# Reading the interface between a minibinder and an HxlR-type protein

The target was a bacterial protein containing an HxlR-type helix-turn-helix domain.

Target sequence: MRRLEGKWKLVILFHLFGGKLLRFSELERAIPAITQKMLIQQLRQMEADGVVRRIVHHQVPPKVEYGLTDWGQALCPALDAILKWADLREEMNNSET

The starting design was an 80-residue helical minibinder: SSAAERYMIAMQLFNAIINVAIFGDLSALPDVRRYAPLASKRTRRIARRIIREIRKARRKSGLLTPEMDETFDEMLEAAQ

Backbone model:
């Protein structure tokens, strides 16, 4: 559903929370309900919005990771308020740790 | 009216706010207007806090454009 499309950005944010760097495949495994196409689309949009940064490690094969920008990390108080009040268990899978 | 339904409404509202406020997706603004009146007073109070915290973060980071500032006013009005 189109409305559920928007929840993926929040879930992705929570997986990158705390300065984590994750590969695309690690995000896929962390969010098993998301399609590959949707994850690509969401990460591109989040990068364009300045929230997520894509880190390319020049090696063979290339390693690509995703993390929060400084502005993305500045959003932590708002995200913590959501977690504390709402308990986003249903939107964040139980493999977050 | 169920607890599950109230929880789902709150999550839809918070997701819509996040998409507008953090990600600049103005297409989610109608969902803020739709779900805010369905939410409880407590949920709307938390929604207003989330909106204000993100607005503050954008201002501090130099990322608060006049268009976004107006959008924050619209969301606060909806969550009143």
């Amino acid at each position: 559903m189109r409305r559920l499309e928007g929840k993926w950005k929040l879930v992705i944010l929570f997986h990158l929370f705390g300065g984590k760097l994750l590969r695309f495949s690690e995000l896929e495994r962390a969010i098993p309900a998301i399609t590959q196409k949707m994850l690509i689309q969401q990460l591109r949009q989040m990068e364009a919005d300045g929230v997520v940064r894509r880190i390319v490690h020049h090696q063979v094969p290339p390693k690509v990771e995703y993390g929060l920008t400084d502005w993305g990390q500045a959003l932590c108080p708002a995200l913590d308020a959501i977690l504390k009040w709402a308990d986003l268990r249903e939107e964040m899978n139980n493999s977050e740790t | 009216s169920s607890a599950a339904e109230r929880y789902m409404i709150a999550m839809q509202l918070f997701n819509a706010i996040i998409n507008v406020a953090i990600f600049g997706d103005l297409s989610a603004l109608p969902d803020v207007r739709r779900y805010a009146p369905l939410a409880s007073k407590r949920t709307r109070r938390i929604a207003r806090r989330i909106i204000r915290e993100i607005r503050k973060a954008r201002r501090k980071s130099g990322l608060l454009t006049p268009e976004m500032d107006e959008t924050f006013d619209e969301m606060l009005e909806a969550a009143q």

The site on the target was almost entirely helical. It included an N-terminal stretch from R2 to L13, a patch formed by M46, D49 and the loop residue V51, and a long surface running from D70 to R89.

All structures and binding outcomes here were computed rather than measured. Each variant was made from, and compared with, the best design so far, called the parent. Substitutions always refer to the binder, and target residues are identified as such.

## 1. F23Q/L63M

The change was F23Q/L63M, and the binder's predicted hold on the target was much looser. In the parent, F23 on helix 1 nestled among target K9, L13, M46, D49 and V51, while the loop residue L63 touched target W71. The variant could not be placed reliably. Trading an aromatic ring for a polar amide plausibly cost nonpolar packing, although L63M may have contributed.

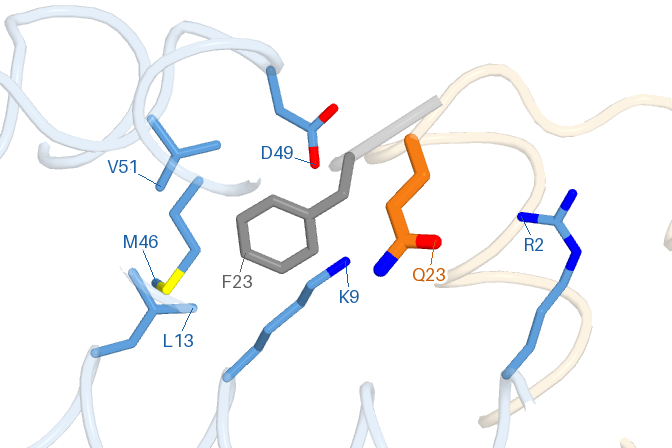
F23Q is shown with the old side chain in gray, the new one in orange, and target R2, K9, L13, M46, D49 and V51 in blue. Only one of the repeated predictions is pictured each time, with dashes for its possible hydrogen bonds; the description keeps to bonds found in a majority of the models.

## 2. L26E/T65S

Our model estimated that L26E/T65S left binding essentially unchanged. Neither position 26 on helix 2 nor position 65 in a loop made a lasting target contact before or after, which probably explained why even a new charge was tolerated. The parent was retained.

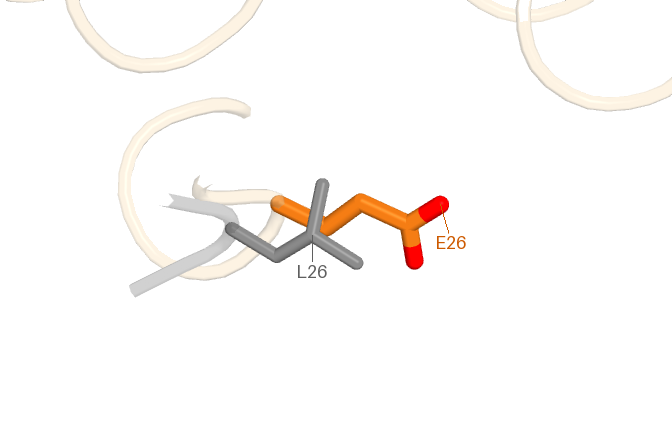
L26E is shown with no target residue near enough to draw.

## 3. I46V

With I46V, the binder was expected to bind far more strongly. Both side chains rested against target W85 from helix 3, and binder F14 gained a contact with target I82. Valine keeps isoleucine's branched, nonpolar character with one carbon fewer, so it may have let the neighboring surfaces settle together. This variant became the parent.

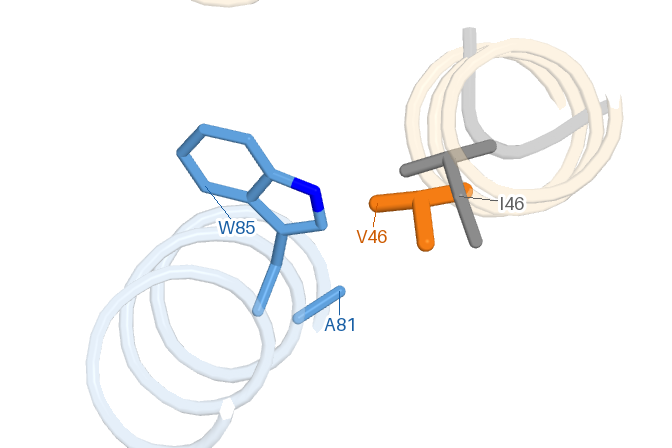
I46V is shown beside target A81 and W85.

## 4. F23Y/I50L

After F23Y/I50L, the predicted hold was much looser. No dependable binding arrangement emerged, so the new contacts were unknown. Tyrosine added a hydroxyl where F23 met target L13, M46 and their neighbors, while leucine moved the branch point of a helix 3 side chain that had touched target I82. Either seemingly conservative substitution could have spoiled the fit.

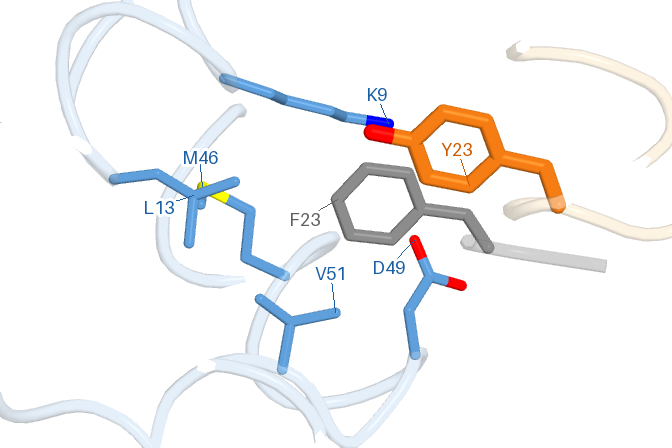
F23Y is shown with target K9, L13, M46, D49 and V51.

## 5. M8E

Our model estimated that M8E made no appreciable difference to binding. Neither methionine nor glutamate at this helix 1 position engaged the target consistently, suggesting that it lay outside the binding face. The parent stayed the same.

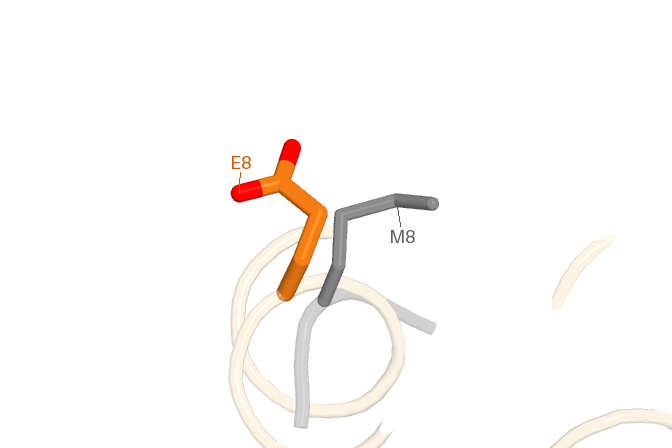
M8E is shown without any target residue in drawing range.

## 6. F23H

Carrying F23H, the binder was expected to bind far less strongly. Histidine still touched target K9 and D49, and hydrogen-bonded to the latter, but lost target L13, M46 and V51. Along helix 1, F14 parted from target I82, I18 from target L10, and N19 from the backbone of target G6. One hydrogen bond apparently could not replace the nonpolar packing of phenylalanine.

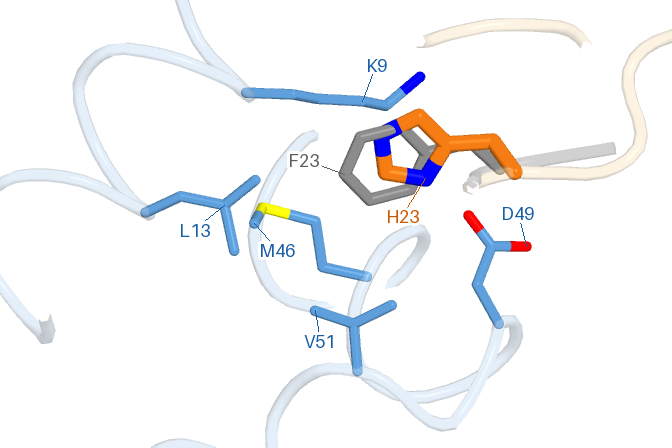
F23H is shown among target K9, L13, M46, D49 and V51.

## 7. F23K/S61V

The change was F23K/S61V, and the modelled hold was looser. Lysine kept none of F23's contacts, whereas V61 on helix 3 leaned on target D70 and W71, where serine had only grazed target W71 and A74. The binder shifted, bringing R42 against target M92 and A57 against target L75, while helix 1 lost contacts with target G6, L10 and I82. A charge probably suited the largely nonpolar pocket poorly, but the two effects were not separated.

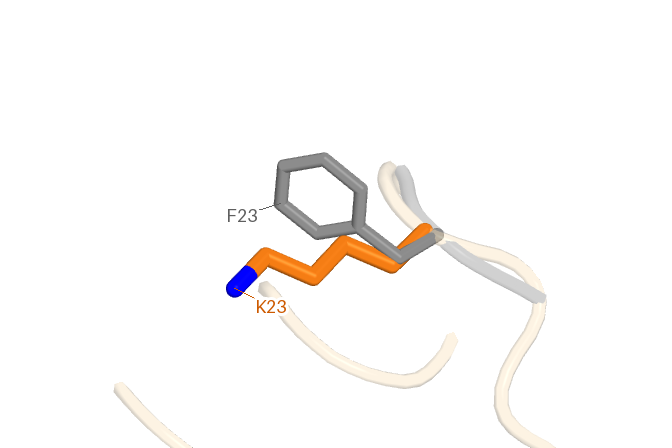
F23K is shown with the old binder overlaid on the new pose and no target residue close enough to draw.

## 8. A3F

Our model estimated that A3F diminished binding. Near the start of helix 1, the backbone of A3 had hydrogen-bonded to target R89. Phenylalanine instead lay against target R89 and N93. Packing a ring against these polar residues seemed a poor exchange for that bond.

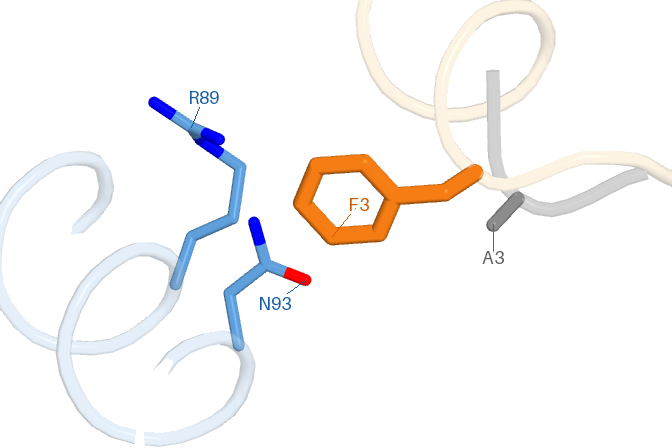
A3F is shown next to target R89 and N93.

## 9. F23R/D31I

With F23R/D31I, the binder was predicted to bind far less strongly. Arginine replaced the pocket-filling ring with a long, charged side chain, and isoleucine removed the helix 2 carboxylate that had formed a salt bridge with target R3. Both losses could have mattered, but the modelled complex was too uncertain to interpret.

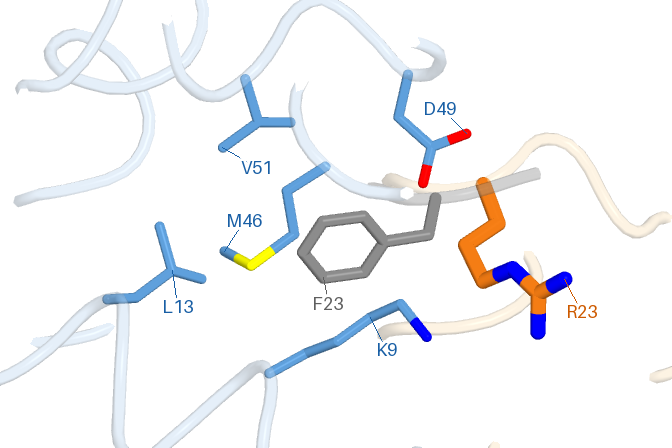
F23R is shown with target K9, L13, M46, D49 and V51.

## 10. F14H/I22S

Following F14H/I22S, the computed hold was much looser. In the parent, F14 had met target I82 and W85, and I22 had met target L75. The variant had no trustworthy placement. Making both positions more polar probably eroded the hydrophobic face of helix 1, though neither substitution could be blamed alone.

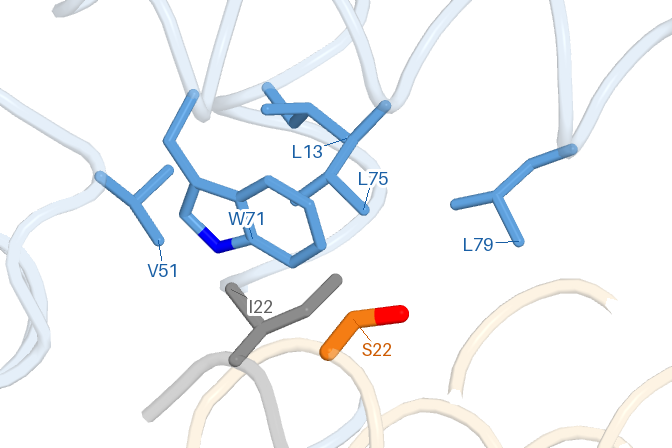
I22S is shown with target L13, V51, W71, L75 and L79.

## 11. V46D

Our model estimated that V46D sharply diminished binding. Aspartate lost valine's contact with target W85. Binder N19 also lost its hydrogen bond to target G6, and E53 left target P77. A carboxylate is costly to remove from water, so the advantage of valine over isoleucine likely depended on being smaller while staying nonpolar.

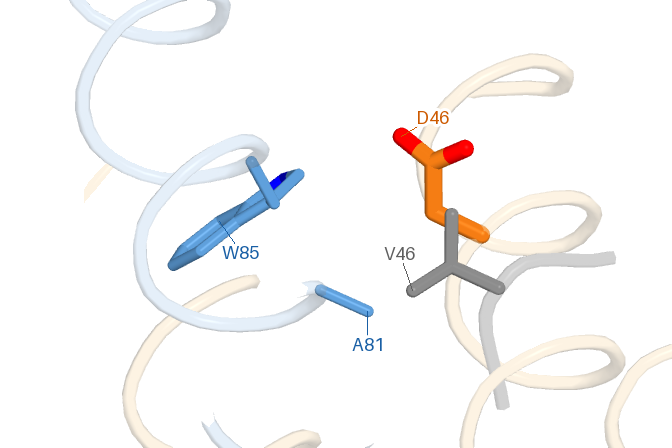
V46D is shown beside target A81 and W85.

## 12. F23Y/A57W

Given F23Y/A57W, the binder was expected to bind far less strongly. A57 on helix 3 had fitted against target W71 and A74, where tryptophan may have been too bulky. As in variant 4, the complex could not be modelled with confidence. That cast suspicion on the shared tyrosine in the F23 pocket, although it was never tested alone.

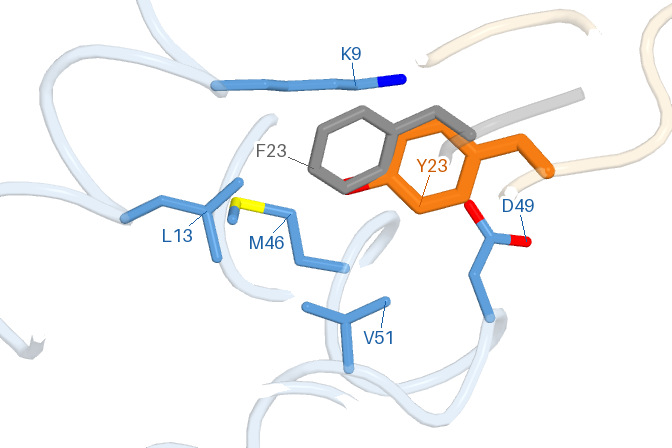
F23Y is shown amid target K9, L13, M46, D49 and V51.

## 13. M11P/R58A

The change was M11P/R58A, and the predicted hold was much looser. Position 11 on helix 1 still touched target W85, and position 58 on helix 3 still touched target W71. However, binder Y7 traded its packing against target W85 for a backbone hydrogen bond to target R89, and N19 lost its bond to target G6. Proline lacks a backbone amide hydrogen and may have distorted helix 1, while shortening R58 may have added to the cost.

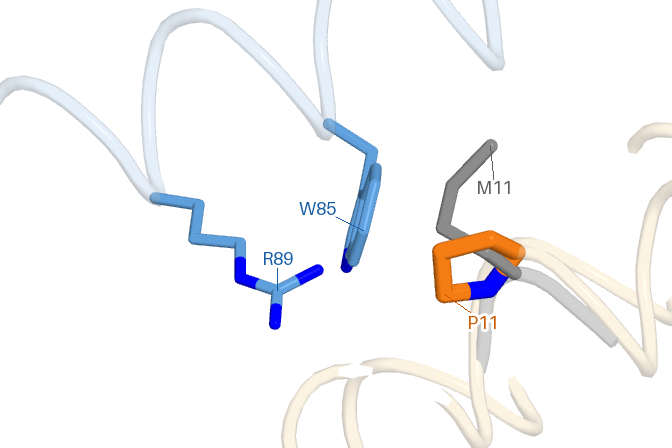
M11P is shown near target W85 and R89.

## 14. I22V/I50V

Our model estimated that I22V/I50V boosted binding. V22 preserved the contact with target L75, V50 preserved that with target I82, and binder V46 now also reached target A81. Slightly smaller branched side chains may again have allowed a closer fit, though the credit belonged to the pair. This variant became the parent, carrying I46V with it.

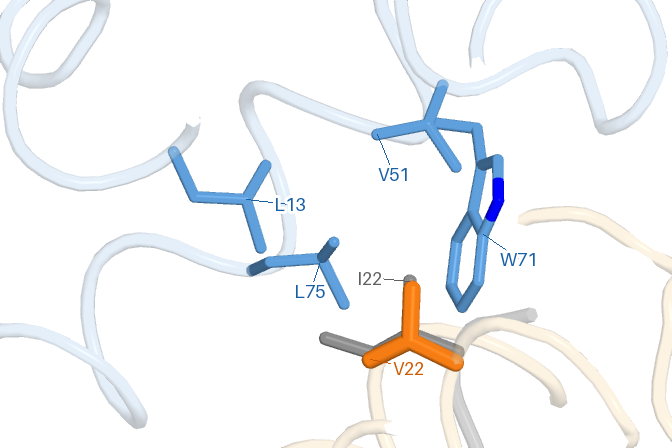
I22V is shown with target L13, V51, W71 and L75.

## 15. F14M/R49V

With F14M/R49V, the binder was predicted to bind far less strongly. Methionine kept F14's contact with target W85 but lost target I82, while position 49 on helix 3 only brushed target A81 in either form. Binder Y7, N19 and R42 lost contacts with target W85, G6 and L88, respectively. Removing a ring that bridged two hydrophobic residues seemed the likelier cause, but R49V could not be excluded.

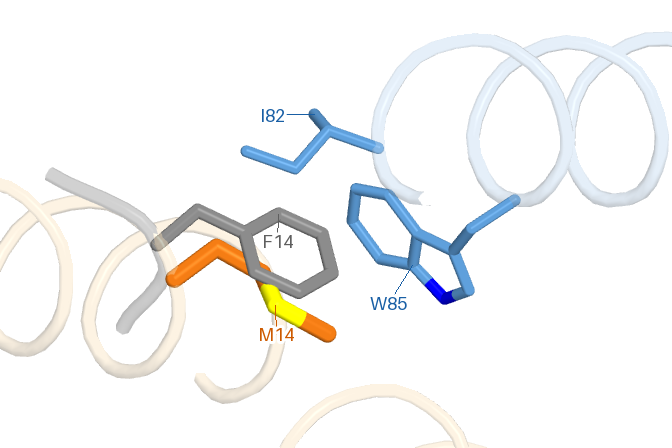
F14M is shown alongside target I82 and W85.

## 16. M8E/S61F

After M8E/S61F, the modelled hold was tighter. Serine had scarcely reached target W71, whereas F61 lay across target D70, W71 and A74. Binder S27 also met target R2, and R34 came near the similarly charged target R3. E8 made no steady contact and had been neutral in an earlier parent, so the added aromatic packing probably supplied the gain. Both substitutions passed into the new parent.

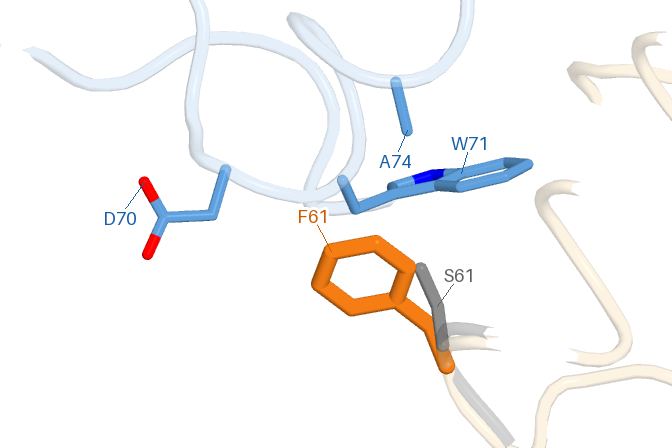
S61F is shown against target D70, W71 and A74.

## 17. S27N

Our model estimated that S27N left binding about the same. Asparagine gave up serine's contact from helix 2 to target R2, and binder R49 ceased packing against target A81. These contacts apparently contributed little, and the parent was kept.

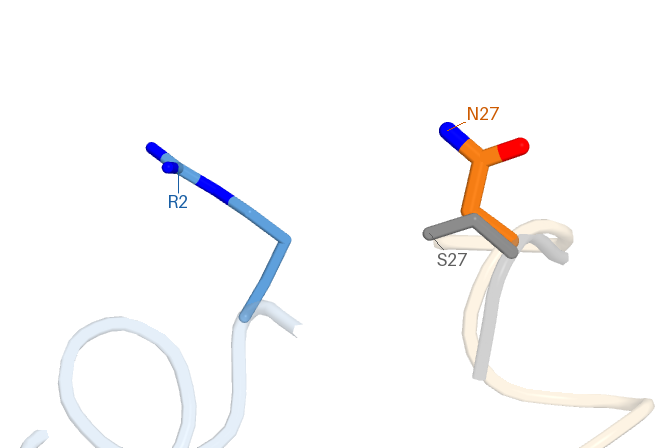
S27N is shown near target R2.

## 18. E53L/F61Y

Bearing E53L/F61Y, the binder was expected to bind about as strongly as before. On helix 3, leucine kept glutamate's contacts with target P77 and A78, and tyrosine kept phenylalanine's with target D70, W71 and A74. Binder S27, R42 and V46 lost contacts with target R2, L88 and A81, respectively, without evident net cost. Both substituted positions seemed tolerant, unless opposing effects cancelled. Neither substitution was carried forward.

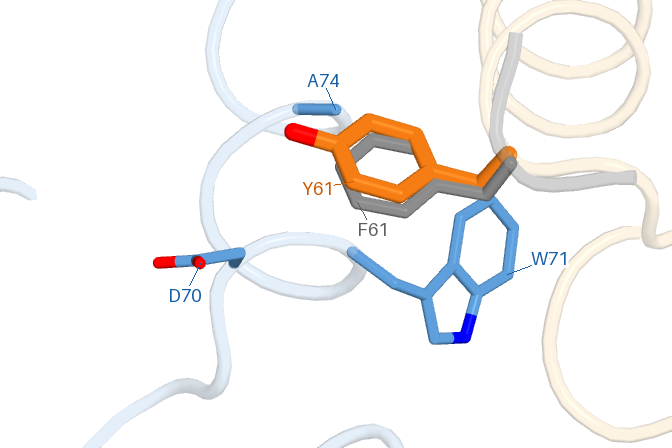
F61Y is shown with target D70, W71 and A74.

## 19. R42M/A57R

The change was R42M/A57R, and the predicted hold was much looser. R42 on helix 3 had touched target W85 and L88 and hydrogen-bonded to the W85 backbone, whereas methionine retained only target L88. R57 abandoned alanine's place against target W71 and A74 for target P77, which binder E53 no longer reached. The missing hydrogen bond, crowding at position 57, or both could have been responsible.

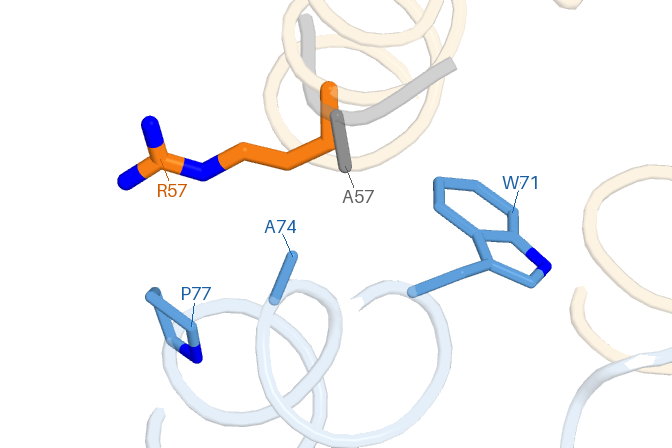
A57R is shown with target W71, A74 and P77.

## The resulting design

The best design overall was variant 16, which carried M8E/I22V/I46V/I50V/S61F. It was predicted to bind far more strongly than the starting design, and its interface was modelled with confidence.

Final sequence: SSAAERYEIAMQLFNAIINVAVFGDLSALPDVRRYAPLASKRTRRVARRVIREIRKARRKFGLLTPEMDETFDEMLEAAQ

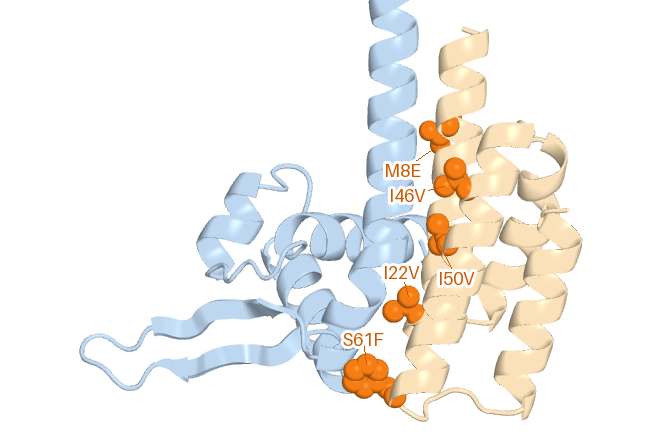
The whole complex is shown with the target in pale blue, the binder in pale orange, and the side chains that differ from the start as orange spheres.

## What this target wanted from a binder

The predictions favored a largely hydrophobic face built from binder helices 1 and 3. Phenylalanine was preferred at position 23, in the pocket formed by target K9, L13, M46, D49 and V51. Every variant replacing it fared worse, although only histidine was tested alone. Paired substitutions also supported keeping F14 across target I82 and W85, and placing an aromatic ring at position 61 against target W71.

Between these rings, the predictions favored compact nonpolar side chains: most clearly valine at position 46 beside target W85, then valines at 22 and 50 as a pair, and probably alanine at 57. The best design also retained hydrogen bonds from the A3 backbone to target R89 and from N19 and R42 to the backbones of target G6 and W85, along with the salt bridge from D31 to target R3.

Positions 8, 26, 27 and 65 tolerated the substitutions tried. The predictions argued against polar or charged replacements at 23, aspartate at 46 and phenylalanine at 3. Less directly, they discouraged polar residues at 14 and 22, bulk at 57, and proline within helix 1.